Designing a minibinder against a PqqD family protein

The only tyrosine in this target sits on a beta strand, between an isoleucine and a serine, offering both an aromatic ring and a polar hydroxyl. The target is a PqqD family protein from an Actinomycetes bacterium, and the binder is an 88-residue miniprotein. Every structure and outcome here is computed by a prediction model, with no assay behind it.

Target sequence: MPGVPDVRPNPEVVFRRLEDEGVLVHLGTNRIYSLNRTGARLWELVAAGHGRSEVKEEMLSEFDVTEQQLEREIETLVSSLLDEGLFTVASSR

Starting binder: QFFLEIEILDNESLPLTEEEVAQKFEELKENEEPTEEALKILYQIQNALNNYIKEAKKKKKKDHEAEYLLDKALDLYIKIRKKKKKKQ

Co-folded model of the target and the binder:
Amino acid sequence: MPGVPDVRPNPEVVFRRLEDEGVLVHLGTNRIYSLNRTGARLWELVAAGHGRSEVKEEMLSEFDVTEQQLEREIETLVSSLLDEGLFTVASSR
Amino acid sequence: QFFLEIEILDNESLPLTEEEVAQKFEELKENEEPTEEALKILYQIQNALNNYIKEAKKKKKKDHEAEYLLDKALDLYIKIRKKKKKKQ
Repeated sequence: MPGVPDVRPNPEVVFRRLEDEGVLVHLGTNRIYSLNRTGARLWELVAAGHGRSEVKEEMLSEFDVTEQQLEREIETLVSSLLDEGLFTVASSR
Repeated sequence: QFFLEIEILDNESLPLTEEEVAQKFEELKENEEPTEEALKILYQIQNALNNYIKEAKKKKKKDHEAEYLLDKALDLYIKIRKKKKKKQ
């Protein structure tokens, strides 16, 4: 997906998933965040090393959502995760 | 729909000793009431455990007990949070 930087989980962030919810703890800031089922899945896919295109394809297959809506939601979520320091920008490619 | 729920417990918390962490954690395990106060106490526990983990890392060591307890505190946080959201 050209034009969007690759991201990865901040190594200072602890992620714990229980069923349909996830919790993130940023050890540098001591903030606690919660992710619903779709957000937790996105985190897991990025943590597994998938790129934006692959994340989109996997989530389209798993959730009842249009591609257009999913692209917008991914962009919004990734921006929020970057703003909170939960994701970091990976080196290009 | 798609939703990131950011729950920031941005309260100034007093430092907790290891004994206070253990006491508060046992109190929460015995009473899993889905209250905002319980979530705030879990934040205090997480903060203290995080500091122990950071201090161990400075010495290139791993505080296995603190990491174990942090993992359990996060499980309890999720459990209490689900109970709060549960429609009854």

Each design adds substitutions to the template, meaning the best binder so far, and is compared with it. The starting binder is the first template, and the model cannot place it reliably on the target.

The first design combines Lys54Glu in the binder's second helix with Asp71Glu in its third, and it ranks worse. One reverses a charge and the other lengthens an acid. Neither version docks convincingly, so contacts cannot explain the difference, and the template stays.

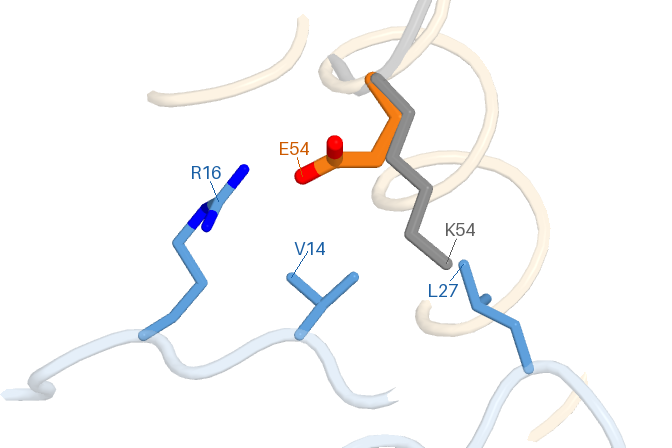
Lys54Glu near target Val14, Arg16 and Leu27, with the old binder laid onto the new pose; close-ups show old side chains in gray, new ones in orange and target residues in blue. Dashes in these pictures mark polar contacts in a single prediction; the text counts only contacts that most of the models share.

Asp10Tyr on the binder's strand and Leu74Ile in its third helix give a large predicted gain. A defined pose appears, in which Tyr10 lies against target Ile32 and pairs with it through a backbone hydrogen bond, while Ile74 just grazes target Val14 and Arg16. An aromatic ring plausibly suits both a strand and a greasy neighbor better than aspartate does, though the substitutions cannot be credited separately. This becomes the template.

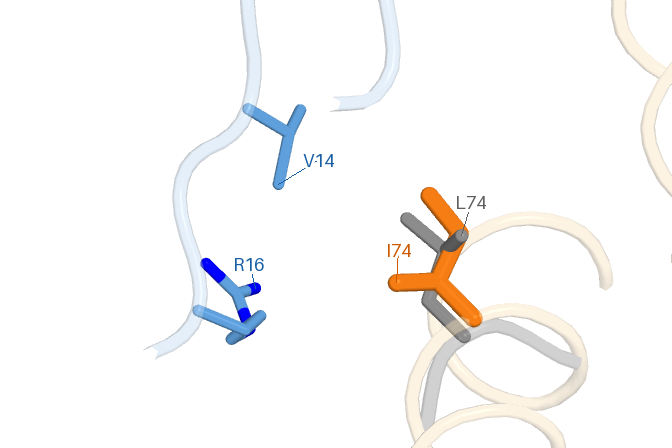
Leu74Ile beside target Val14 and Arg16, with the old binder laid onto the new pose.

With Phe2Thr, Ile8Met and Ile78Leu, the score is about level. Phe2, in the N-terminal loop, rests against target Thr38, Phe63, Val65, Leu70 and Glu73, whereas threonine only brushes Glu73. Binder Phe3 now reaches target Met59 and Gln1 hydrogen-bonds to target Gln69, which may compensate. Met8 retains target Arg31 and Tyr33, and Leu78 retains target Arg16, Leu18 and Val23. Nothing is carried forward.

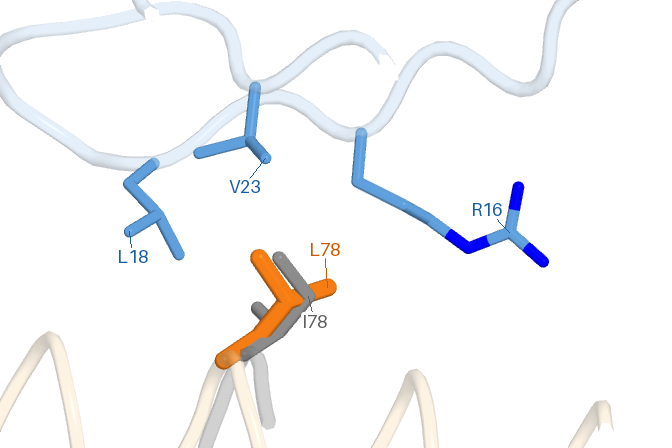
Ile78Leu beside target Arg16, Leu18 and Val23.

Glu5Gly, Glu7Lys and Ile8Leu, all on the strand, are expected to enhance affinity. Position 5 keeps its backbone bonds to target Asn36 while losing its packing there, position 7 still pairs with target Ser34, and Leu8 still meets target Arg31 and Tyr33. Binder Arg81 also gains contact with target Leu18. Shedding negative charge may help against this acidic target, but the contacts change too little to settle the cause. All three enter the template.

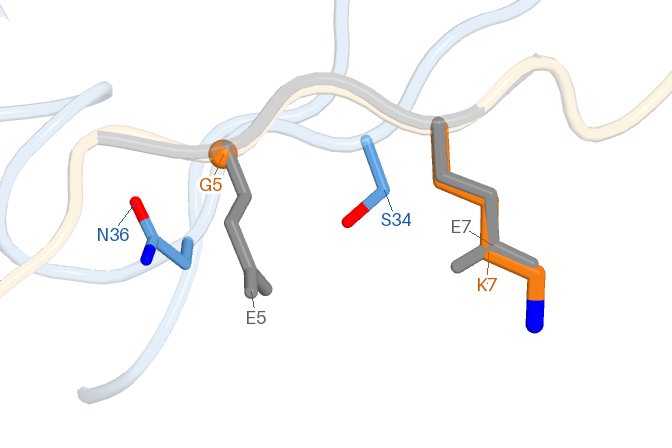
Glu5Gly and Glu7Lys alongside target Ser34 and Asn36.

Asn11Glu, Ile78Met and Lys85Arg leave the ranking essentially unchanged. In the loop after the strand, Glu11 adds a salt bridge to the contact Asn11 makes with target Arg31. In the third helix, Met78 covers the same target residues as isoleucine, and Arg85 preserves the salt bridge to target Glu21. The extra charge pair brings no net benefit, so the template stands.

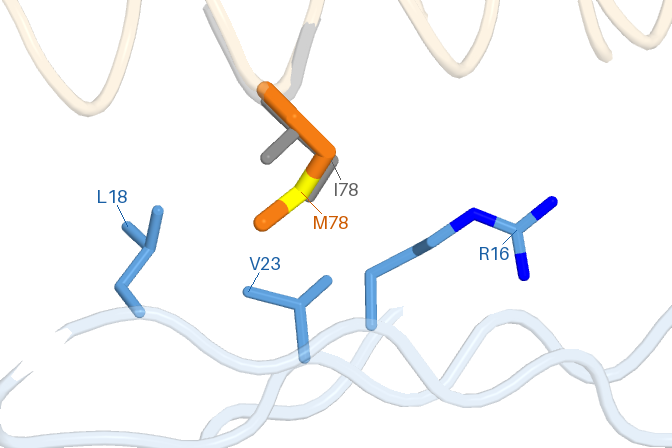
Ile78Met against target Arg16, Leu18 and Val23.

Asn51Gln and Arg81Lys together score far below the template. Asn51, in the second helix, hydrogen-bonds to target Asn30, which the longer glutamine scarcely reaches. Arg81, in the third helix, lies against target Leu18 and forms a salt bridge with Glu21; lysine sits against Leu18 and Val23 and loses that bridge. Binder Ile74 and Lys85 also lose packing. Both swaps preserve charge, so length and shape probably matter, and neither is kept.

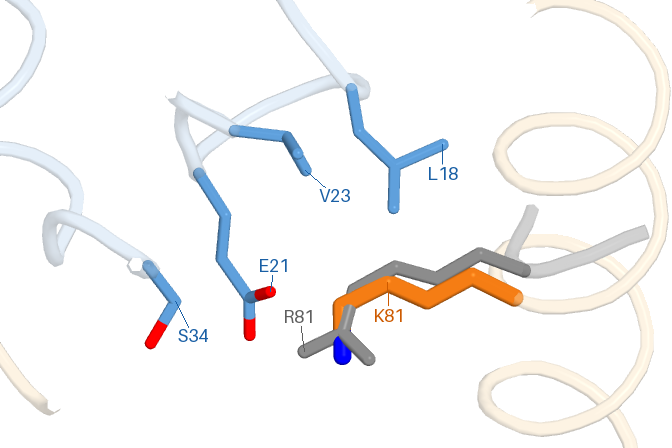
Arg81Lys with target Leu18, Glu21, Val23 and Ser34.

The design with Lys7Met and Lys85Ala is less likely to bind, by the model. Met7 maintains the backbone pairing with target Ser34, but alanine has neither the reach nor the charge to keep Lys85's salt bridge to target Glu21. That missing bridge is a likely cost, although a positive charge also leaves position 7. The template keeps both lysines.

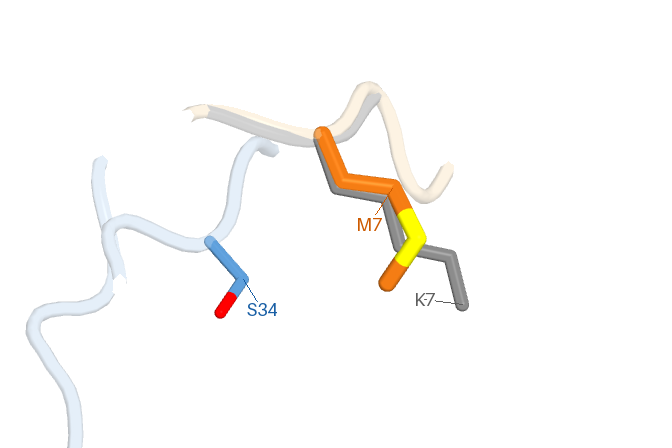
Lys7Met beside target Ser34.

Phe3Asn, His64Tyr and Lys85Arg bring a predicted loss. Asn3 retains the loop's backbone bonds to target Asn36 and Thr38 and adds a hydrogen bond to Asn36. Position 64, in the third helix, has no lasting target contact with either ring, and Arg85 still pairs with target Glu21. These contacts do not account for the loss, and the design is set aside.

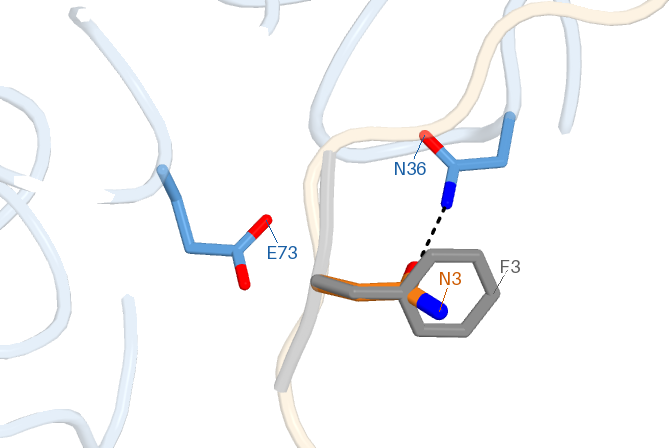
Phe3Asn near target Asn36 and Glu73.

Asn11Glu and Ile78Met, this time with Lys85 untouched, score on a par with the template. Glu11 again forms a salt bridge with target Arg31, and Met78 again lies across target Arg16, Leu18 and Val23. That patch seems to accept several medium-sized hydrophobic side chains, but the template does not change.

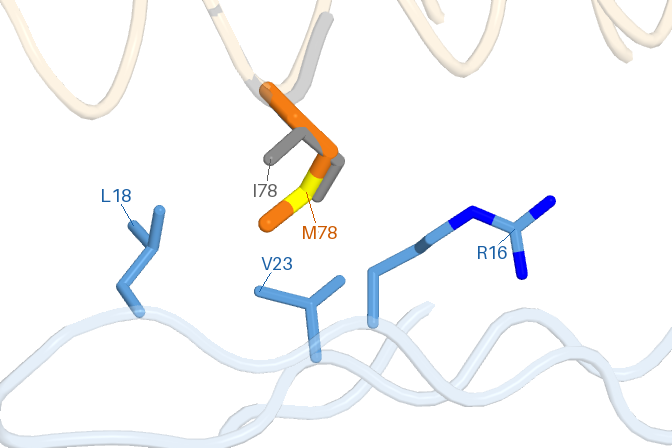
Ile78Met with target Arg16, Leu18 and Val23.

Ile6Val on the strand and Tyr77Val in the third helix rank much worse. Val6 keeps isoleucine's contacts with target Tyr33, Leu35 and Leu77 and adds target Leu81. Val77, however, gives up the tyrosine's contact with target Ile32 and only skims Val23. Binder Tyr43 loses its hydrogen bond to target Asn30, and Arg81 and Lys85 lose packing while Ile74 gains some. Removing the ring may shift the helices, though Val6 could contribute. Both are dropped.

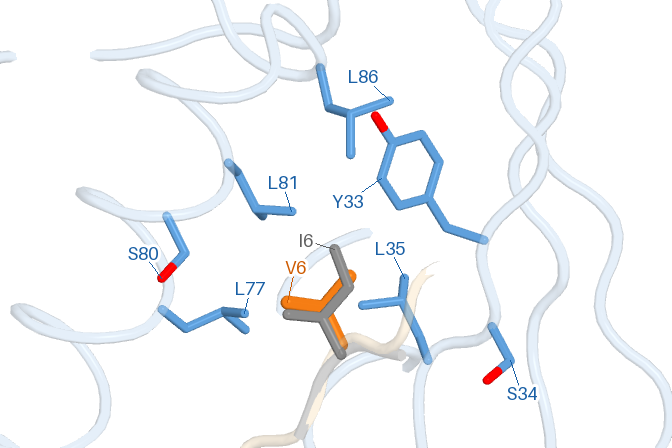
Ile6Val among target Tyr33, Leu35, Leu77 and Leu81.

Leu4Phe with Arg81Tyr is expected to reduce affinity sharply. Leu4, in the N-terminal loop, nestles among target Thr38, Glu73, Ile74 and Leu77. Phenylalanine reaches further, to target Gly39, Leu42, Met59 and Leu70, but the backbone bond to Glu73 disappears, as does binder Ile6's contact with target Leu77. Tyr81 trades the salt bridge to target Glu21 for a hydrogen bond. The wider packing may come at the price of fit and charge pairing, and the template is retained.

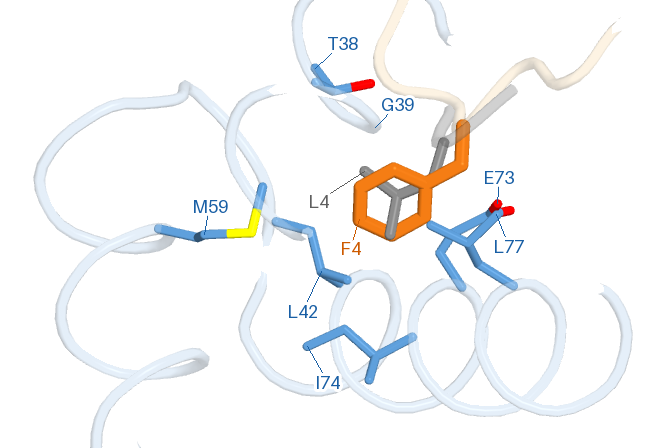
Leu4Phe among target Thr38, Leu42, Met59, Glu73, Ile74 and Leu77.

A large predicted loss follows Asn11Glu, Tyr43His and Ile74Met. His43, in the second helix, keeps the hydrogen bond to target Asn30's backbone and the contact with Ile32, but no longer rests against Asn30. Met74 meets target Val14 as isoleucine does, and Glu11 bridges to target Arg31. Since Glu11 is tolerated in earlier designs, suspicion falls on the other two, although their contacts explain little of the drop. None is adopted.

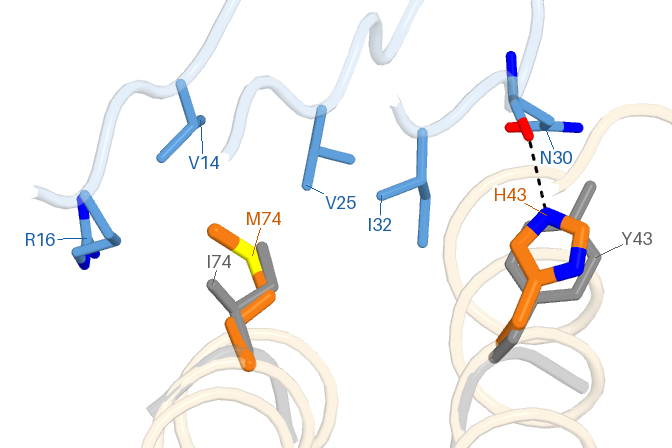
Tyr43His and Ile74Met near target Val14, Arg16, Val25, Asn30 and Ile32.

Leu4Gln, Ile6Asn and Leu70Trp make the binder far less likely to bind, by the model, and no dependable pose remains. Binder Leu4 and Ile6 normally cover hydrophobic surface around target Ile74, Leu77 and Leu35, where polar amides are probably a poor match. Binder Leu70, in the third helix, only grazes target Leu27, and a bulky tryptophan there may add trouble of its own. The template is unchanged.

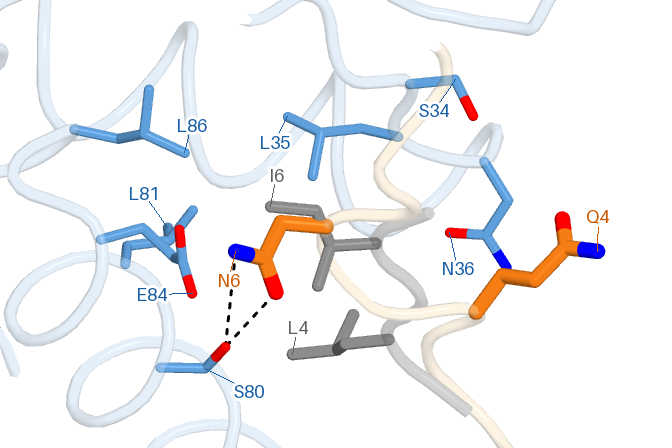
Ile6Asn and Leu4Gln near target Ser34, Leu35, Asn36, Leu81 and Leu86.

Tyr77Phe and Lys85Arg rank about even with the template. Phe77 still lies against target Ile32, suggesting that the ring matters more than the hydroxyl. Arg85 forms salt bridges with target Asp20 as well as Glu21, while binder Arg81 loses contact with target Leu18. With no net gain, neither is taken up.

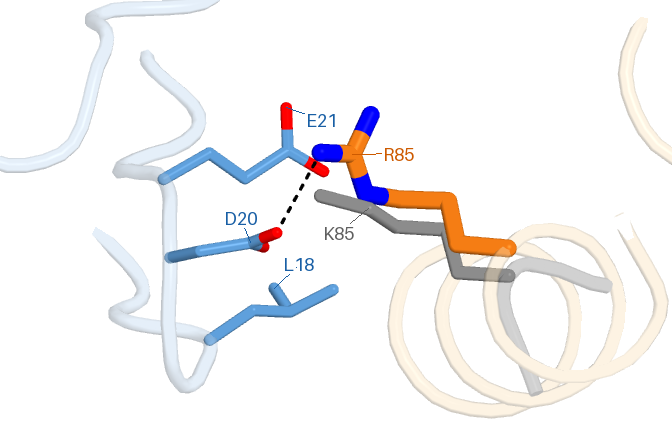
Lys85Arg near target Leu18, Asp20 and Glu21.

Asp71Ser and Arg81Gln, both in the third helix, score far lower. In the template, Asp71 forms a salt bridge with target Arg16, and Arg81 forms one with target Glu21. Neutral side chains can make neither, and the model no longer settles on a pose. These charge pairs probably help position the helix, though their separate shares are unknown. The template keeps both charges.

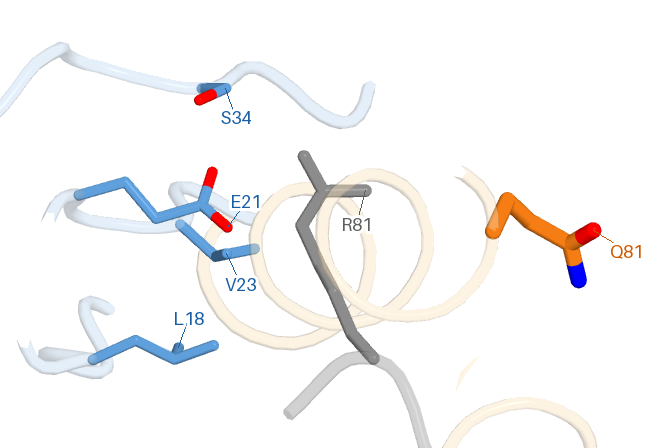
Arg81Gln near target Leu18, Glu21, Val23 and Ser34, with the variant laid onto the earlier design's pose.

For Leu4Arg and Tyr43Phe, the predicted loss is large. Arg4 abandons leucine's hydrophobic site and only brushes target Asn36. The loop rearranges, with binder Phe2 taking up backbone bonds to target Asn36 and Thr38 and Gly5 losing its strand pairing. Phe43 still contacts target Asn30 and Ile32 but lacks the hydroxyl that bonds to Asn30's backbone. Either change could be costly, and both are discarded.

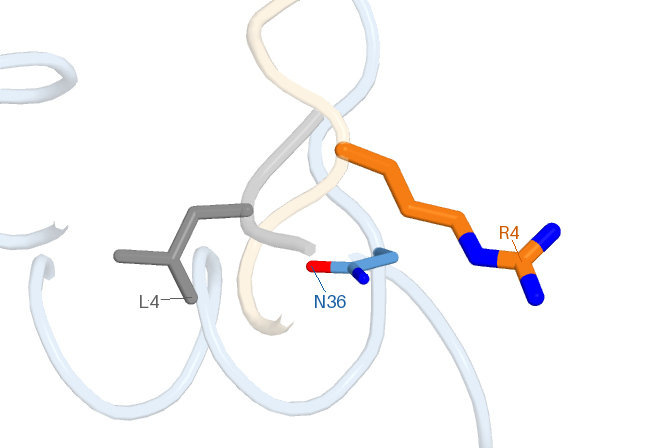
Leu4Arg near target Asn36, with the old binder laid onto the new pose.

Ile6Glu and Leu8Ile rank far worse. Glu6 loses target Leu35 and Leu77, making only glancing contact with Tyr33 and Ser34, and Ile8 merely skims target Arg31 and Ile32. Binder Leu4 also loses target Thr38 and its bond to Glu73. Isoleucine sits well at position 8 in an earlier template, so a charge facing hydrophobic surface at position 6 is the likelier cause. The template stays.

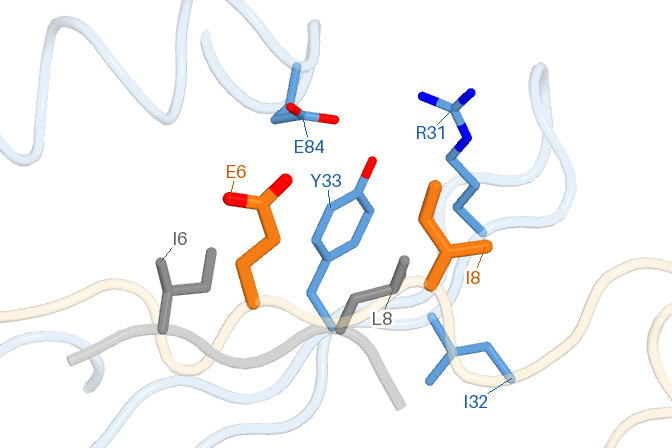
Ile6Glu and Leu8Ile near target Arg31, Ile32, Tyr33 and Glu84, with the old binder laid onto the new pose.

The best design overall is the fourth, carrying Glu5Gly, Glu7Lys, Ile8Leu, Asp10Tyr and Leu74Ile. It ranks far better than the start, and its predicted interface is confident.

Final binder: QFFLGIKLLYNESLPLTEEEVAQKFEELKENEEPTEEALKILYQIQNALNNYIKEAKKKKKKDHEAEYLLDKAIDLYIKIRKKKKKKQ

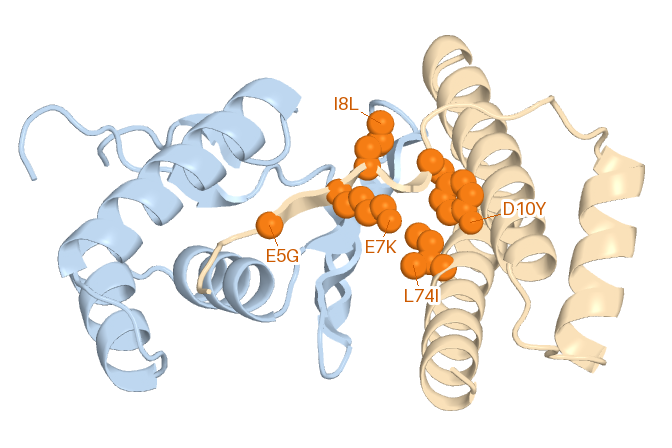
The whole final complex, with the target in pale blue, the binder in pale orange and side chains that differ from the start as orange spheres.

The predictions favor a binder whose strand pairs with the target's backbone from Ile32 to Asn36, using binder positions 5, 7, 9 and 10. Around that pairing they favor hydrophobic side chains: Leu4 against target Ile74 and Leu77, Ile6 against target Tyr33, Leu35 and Leu77, and Tyr10 and an aromatic residue at 77 against target Ile32. Binder position 78 accepts isoleucine, leucine or methionine.

On the helices, the preferred designs keep Tyr43 and Asn51 hydrogen-bonded to target Asn30, Asp71 and Asp75 opposite target Arg16, and Arg81 plus lysine or arginine at 85 opposite target Glu21. Since substitutions always come in groups, these individual preferences are inferences. The predictions argue against polar or charged residues at binder positions 4 and 6, a bulky ring at 4, a small residue at 77 or 85, and replacing Tyr43 or Arg81, even with a close chemical relative.